Q: What is the target, and where is the site?

A: It is a MarR family winged helix-turn-helix transcriptional regulator from Marinobacter. The site combines helix surfaces, adjoining loops and a short stretch of strand.

Q: Here is the target sequence: MSLSQNASGLIKLANFQAKLLKKQDQWLAGHGISFKEFTIMLHLRQSPTRNMRRVDLAEAVGLSASGITRLLNPMQKIGLVDKEESARDARVSLVRLTEAGEALLADAEHSFNERTEAFMGLLTEGQRAALNELSATRI

And the starting binder, a nanobody: EVQLVESGGGLVQPGGSLRLSCVGSGRRFRYFPIGWYRQAPGQEPEFLARIKSNGKTKYADSVKGRFTISRDLAKSTVYLQMDYLKPEDTAVYYCNADKGYNGGDAWGQGTQVTVSS

Modelled complex:
Amino acid sequence: MSLSQNASGLIKLANFQAKLLKKQDQWLAGHGISFKEFTIMLHLRQSPTRNMRRVDLAEAVGLSASGITRLLNPMQKIGLVDKEESARDARVSLVRLTEAGEALLADAEHSFNERTEAFMGLLTEGQRAALNELSATRI
Amino acid sequence: EVQLVESGGGLVQPGGSLRLSCVGSGRRFRYFPIGWYRQAPGQEPEFLARIKSNGKTKYADSVKGRFTISRDLAKSTVYLQMDYLKPEDTAVYYCNADKGYNGGDAWGQGTQVTVSS
């Protein structure tokens, strides 16, 4: 029994994504954060209130409750995020960027944009369009 | 992890100048707001100046016009240039990195400045 062409294709896509994630981590390493930490910070800055419930943040970045805690604790210790309790409901854990977190994110975003443009420049126009169409597909 | 070491203190005559240095360790030092404070014996610490990662500065009224805070990112160093020093400026000078509410502040060990004739 051999894999179908479609099954093989999905495996290749998964490998491509794994390699891309590794590059994204490398692009951000000079700033002292991983790609996942970078996405956490992006969500916090884009929130209308400049904070997010921990559970909402975990869902936004695709992590479990324990997974988000394992990332947030070191980020808080090094001064990139703060945790706070809601004044109205002590069971609600809120997270926001510190001033240092905002500053690091700005540098990291600039670097990430530059590296992304360089990487995407290696693709054909058709490949970029296909990637954009695929990323917009709901499954 | 941010660690801070101050230097440049010493004995100076009234009207003289000194430049203090705050050398920070760690790749994230450049992102922290850095401040200078001083404390004379038996007194509460006094805020002097602060510089943000974007270069924006703030000064206490007591030192505005005489002290200048600056930052050299390449050397991971924040400076406090102190001009027209007075005997009242005698204190231990500390630099500080603001790590947010839950992260706490990082402080150096201090450098003594003595202004005396």

How should I read the comparisons?

A: All structures and outcomes are computed predictions, with no experimental measurement behind them. Each candidate is compared with the reference, the leading design so far. Numbering runs sequentially along each chain, without an antibody scheme.

Q: In the binder's CDR3, Lys99 hydrogen-bonds to the backbone of target Lys77. What does K99N do?

A: It scores far below the starting design, and no reliable pose emerges. Asparagine may be too short to reach that backbone.

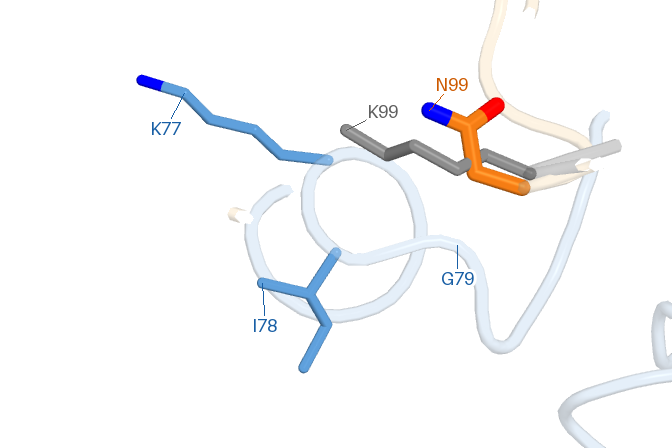
K99N near target Lys77, Ile78 and Gly79, with the old side chain gray, the new one orange and target residues blue. These views use one predicted model apiece and draw its polar contacts as dashes; the text counts only contacts that most of the models share.

Q: Binder Asn102, also in CDR3, rests against target Gln76 and hydrogen-bonds with Asp82 and Lys83 through backbone atoms. What about N102Y?

A: That candidate ranks worse, and its placement is uncertain. A bulky ring may fit poorly so close to the target's strand.

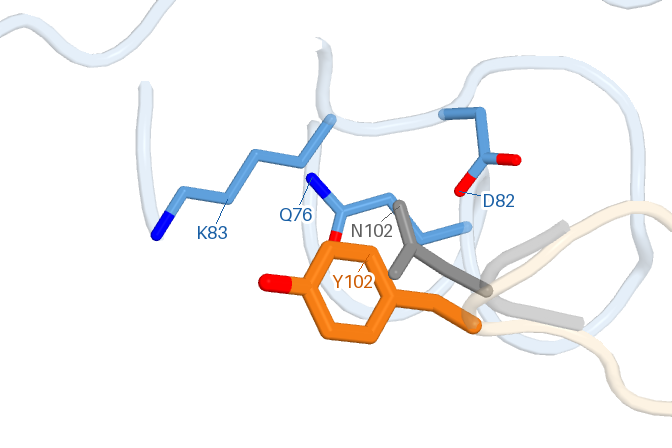
N102Y beside target Gln76, Asp82 and Lys83.

Q: Binder Tyr31, in CDR1, lies against target Ala100, Ala103, Leu104 and Asp107, hydrogen-bonding to His31 and Asp107. Binder Tyr101 makes a backbone hydrogen bond to target Asp82. How do Y31D and Y101A fare together?

A: They are predicted to destabilize the complex greatly, leaving no dependable pose. Aspartate would replace a ring with negative charge near target Asp107, a plausible cost, though the two mutations aren't separated.

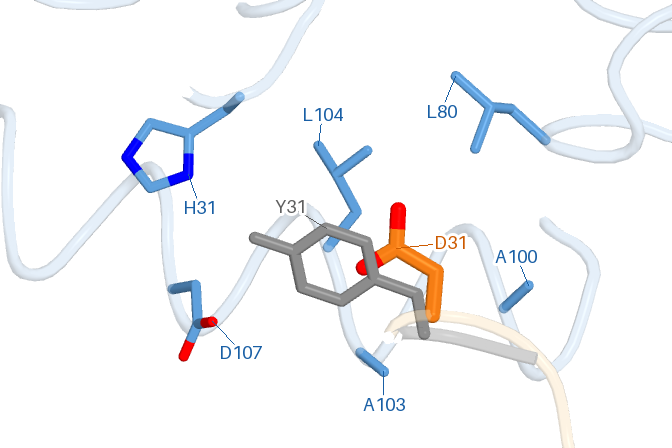
Y31D, laid onto the earlier pose, near target His31, Ala100, Leu104 and Asp107.

Q: Binder Phe32, in CDR1, touches target Ala100. What happens with F32V?

A: It ranks far worse, with no convincing placement. Valine is still hydrophobic but may fill too little of the ring's space.

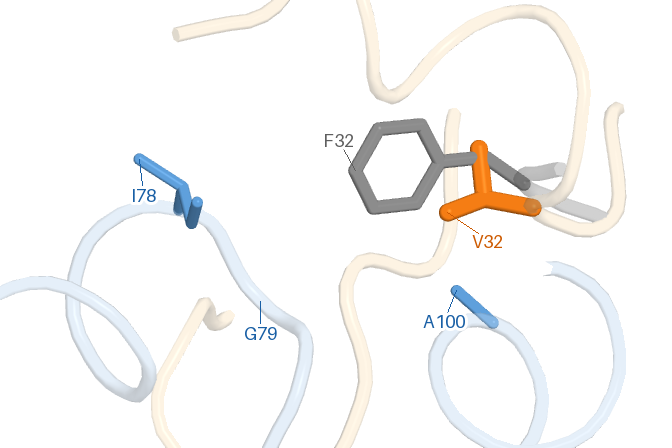
F32V, laid onto the earlier pose, near target Ile78, Gly79 and Ala100.

Q: In CDR2, binder Arg50 forms a salt bridge with target Glu99. And R50A?

A: The candidate scores below the reference, and its pose is doubtful. Alanine cannot pair with the glutamate, which probably accounts for the drop.

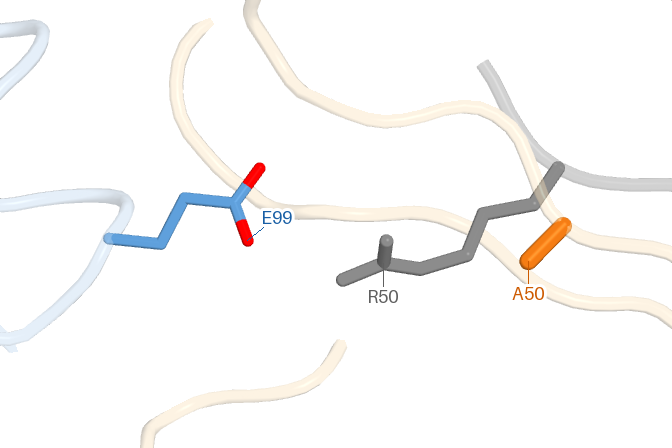
R50A with target Glu99.

Q: Back at binder Phe32, against target Ala100, what does F32N give?

A: It falls far below the reference, again without a trustworthy pose. Since smaller polar and nonpolar replacements both fare poorly, the ring's size or shape seems important.

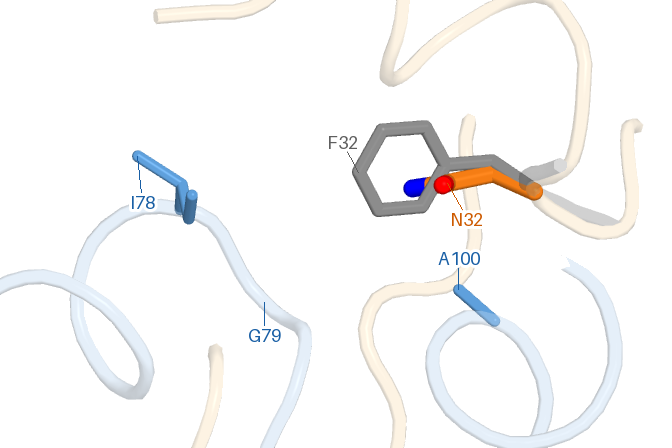
F32N, superposed on the earlier pose, near target Ile78, Gly79 and Ala100.

Q: Binder Tyr101 bonds to target Asp82 through its backbone. What about Y101K?

A: It ranks better and becomes the reference. The backbone bond persists, while binder Arg30 loses its salt bridge to target Asp107. These contacts don't explain the gain, although positive charge near Asp82 might help.

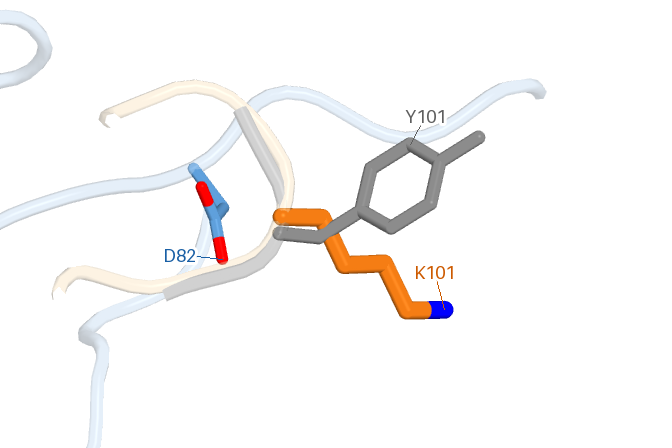
Y101K beside target Asp82.

Q: Binder Tyr31 covers the target helix from Ala100 to Asp107, and binder Pro33 touches target Glu99. How does Y31W with P33S do?

A: The pair scores far below the reference and cannot be placed reliably. Tryptophan may crowd the helix, or serine may loosen a loop that proline stiffens; either could be responsible.

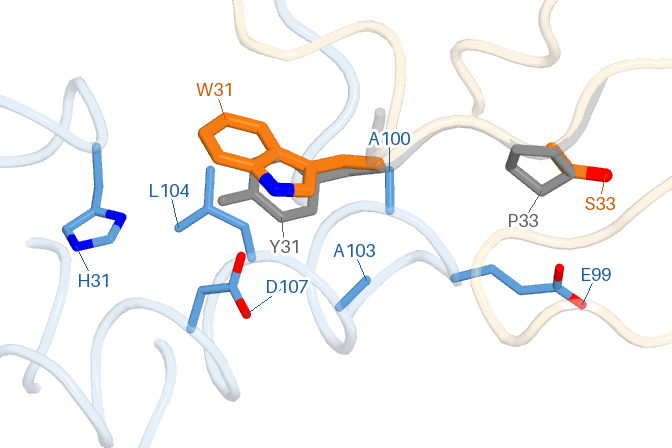
Y31W and P33S, laid onto the earlier pose, near target Glu99, Ala100, Leu104 and Asp107.

Q: Binder Arg28, in CDR1, now leans on target Leu104, while binder Asn102 meets target Gln76, Asp82 and Lys83. What comes of R28A with N102T?

A: This candidate ranks worse. Thr102 adds hydrogen bonds to target Gln76 and Asp82, but Ala28 only grazes target Ile78 and Leu80. Lost hydrophobic coverage may outweigh the new bonds.

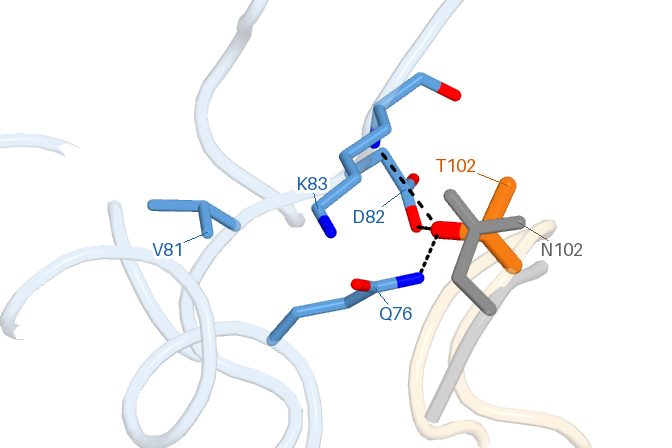
N102T among target Gln76, Val81, Asp82 and Lys83.

Q: Suppose N102T, at that same strand contact, comes with G103A? Binder Gly103 only brushes target Gln76, Lys77 and Asp82.

A: Together they are predicted to stabilize the complex, and both join Y101K in the reference. Thr102 keeps the backbone bonds and adds a hydrogen bond to target Asp82, while binder Ala103 remains peripheral. Threonine's hydroxyl may suit the carboxylate, and alanine may steady the loop, but neither mutation is isolated.

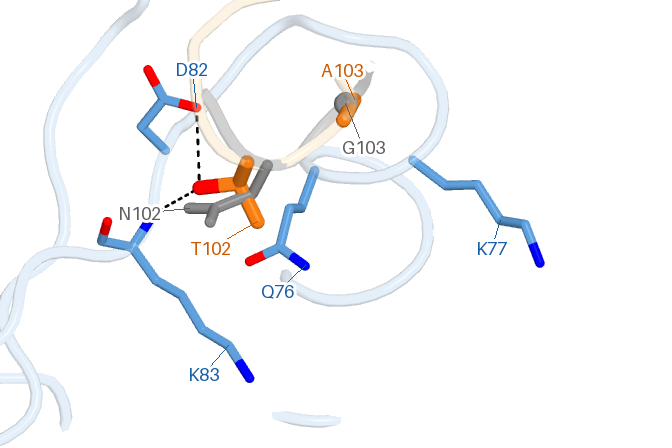
N102T and G103A near target Gln76, Lys77, Asp82 and Lys83.

Q: Binder Lys99 bonds to the backbone of target Lys77 and now also touches Ile78. What does K99F do?

A: It scores below the reference. The ring settles against target Ile78 and Gly79 but cannot make the hydrogen bond. Taken with the asparagine result, this suggests a need for both reach and a donor.

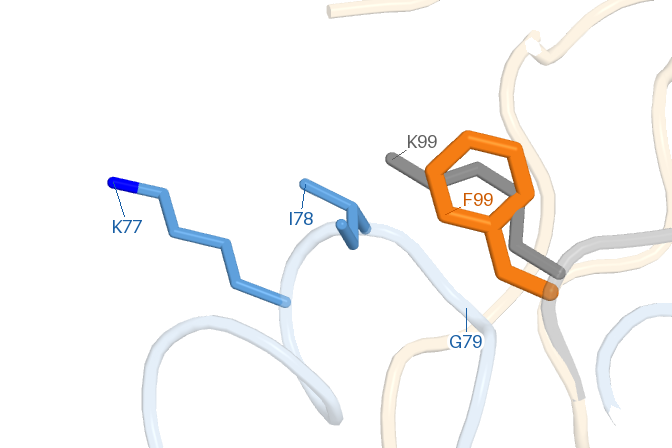
K99F beside target Lys77, Ile78 and Gly79.

Q: Binder Arg27 touches target Gly32 and bonds to the backbone of Ala29. Binder Thr102 bonds to target Asp82 and Lys83. What about R27Q with T102R?

A: The combination ranks worse. Gln27 bonds to the backbone of target Gly30 instead, and Arg102 keeps the backbone bonds but loses threonine's extra bond to Asp82. Either change could explain the decline.

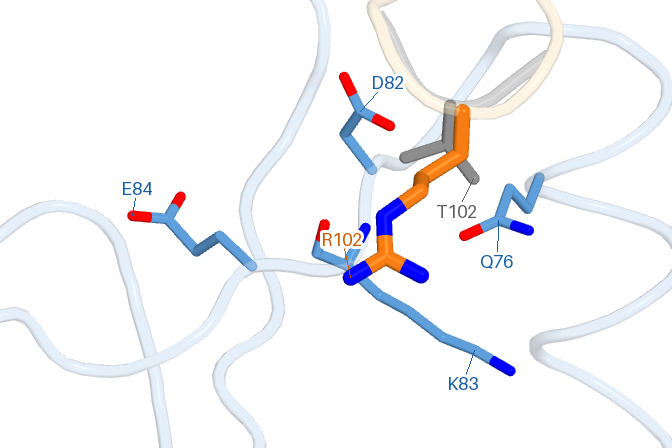
T102R near target Gln76, Asp82, Lys83 and Glu84.

Q: Binder Lys99 meets target Lys77 and Ile78, and binder Lys101 has its backbone bond to target Asp82. How does K99N with K101R fare?

A: It is predicted to destabilize the complex substantially. Asn99 bonds instead to target Thr98 and the backbones of Gly79, Glu99 and Ala100. Arg101 touches Asp82 without the backbone bond, and binder Arg50 loses its salt bridge. The new bonds apparently cannot replace the old arrangement, consistent with K99N alone.

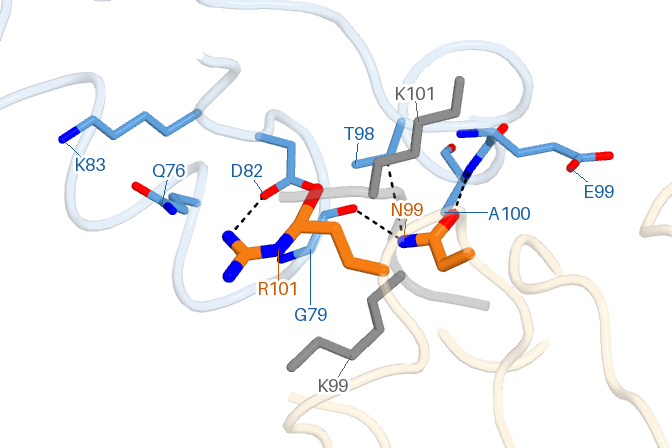
K99N and K101R, with the old binder laid onto the new pose, near target Gly79, Asp82, Thr98, Glu99 and Ala100.

Q: In the current reference, binder Arg28 bonds to the backbone of target Gly32 and lies against Ile78 and Leu104. What happens with R28F?

A: It scores far above the reference and takes its place. Phe28 gives up the hydrogen bond but nestles against target Gly32, Ile78, Leu80 and Leu104. This largely hydrophobic patch probably suits a ring better than a charged arginine, and alanine would leave it mostly uncovered.

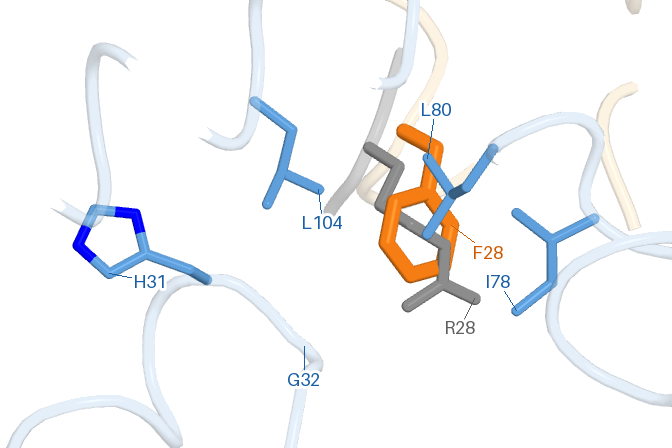
R28F among target His31, Gly32, Ile78, Leu80 and Leu104.

Q: Binder Phe32 rests on target Ala100, and binder Gly100 is only in marginal contact with target Asp82 and Thr98. What about F32I with G100R?

A: They rank far worse. Arg100 gains a salt bridge to target Asp82, but Ile32 scarcely reaches target Ile78 and Ala100. The binder also loses Arg50's salt bridge and Lys101's backbone bond. Removing the ring fits the earlier losses at that position, though arginine may also displace CDR3.

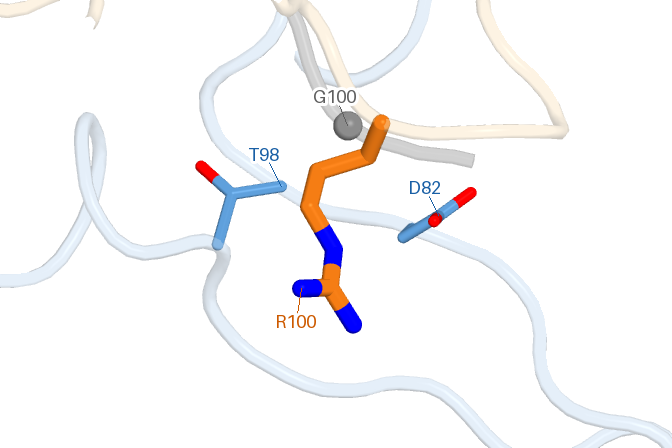
G100R beside target Asp82 and Thr98.

Q: Which design ranks highest overall?

A: The one carrying R28F, Y101K, N102T and G103A. It ranks far better than the start, and its interface is predicted with confidence.

Its sequence is: EVQLVESGGGLVQPGGSLRLSCVGSGRFFRYFPIGWYRQAPGQEPEFLARIKSNGKTKYADSVKGRFTISRDLAKSTVYLQMDYLKPEDTAVYYCNADKGKTAGDAWGQGTQVTVSS

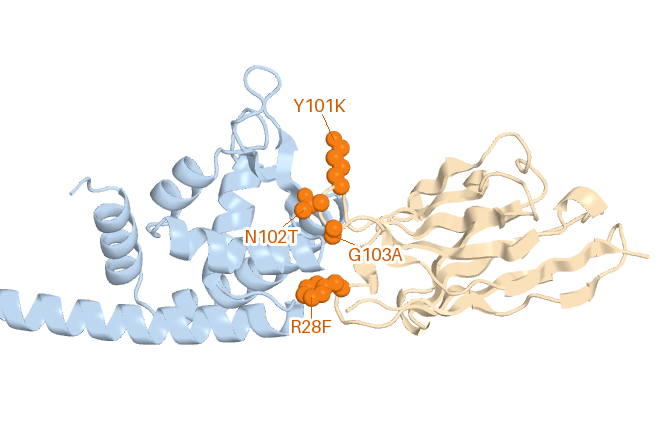
The final complex, with the target pale blue, the binder pale orange and side chains that differ from the start as orange spheres.

Q: What does this target want from a binder?

A: The predictions favor aromatic coverage from CDR1: Phe28 on the target's Ile78, Leu80 and Leu104 patch, and Phe32 against target Ala100. Binder Tyr31 spans the helix and bonds to target Asp107, though it was only changed alongside other residues.

They also favor positive charge at target Glu99, supplied by binder Arg50 and Lys52. In CDR3, they prefer the long donor Lys99 for the backbone of target Lys77, lysine over tyrosine at binder position 101, and a small polar residue at 102 that preserves the backbone bonds to target Asp82 and Lys83. Threonine there scores well when paired with binder Ala103.

On the binder, the predictions argue against shrinking Phe32, removing Arg50's charge, replacing Lys99 with asparagine or phenylalanine, and adding bulk at 102. A new hydrogen bond or salt bridge is no assurance of a better rank when established contacts disappear with it.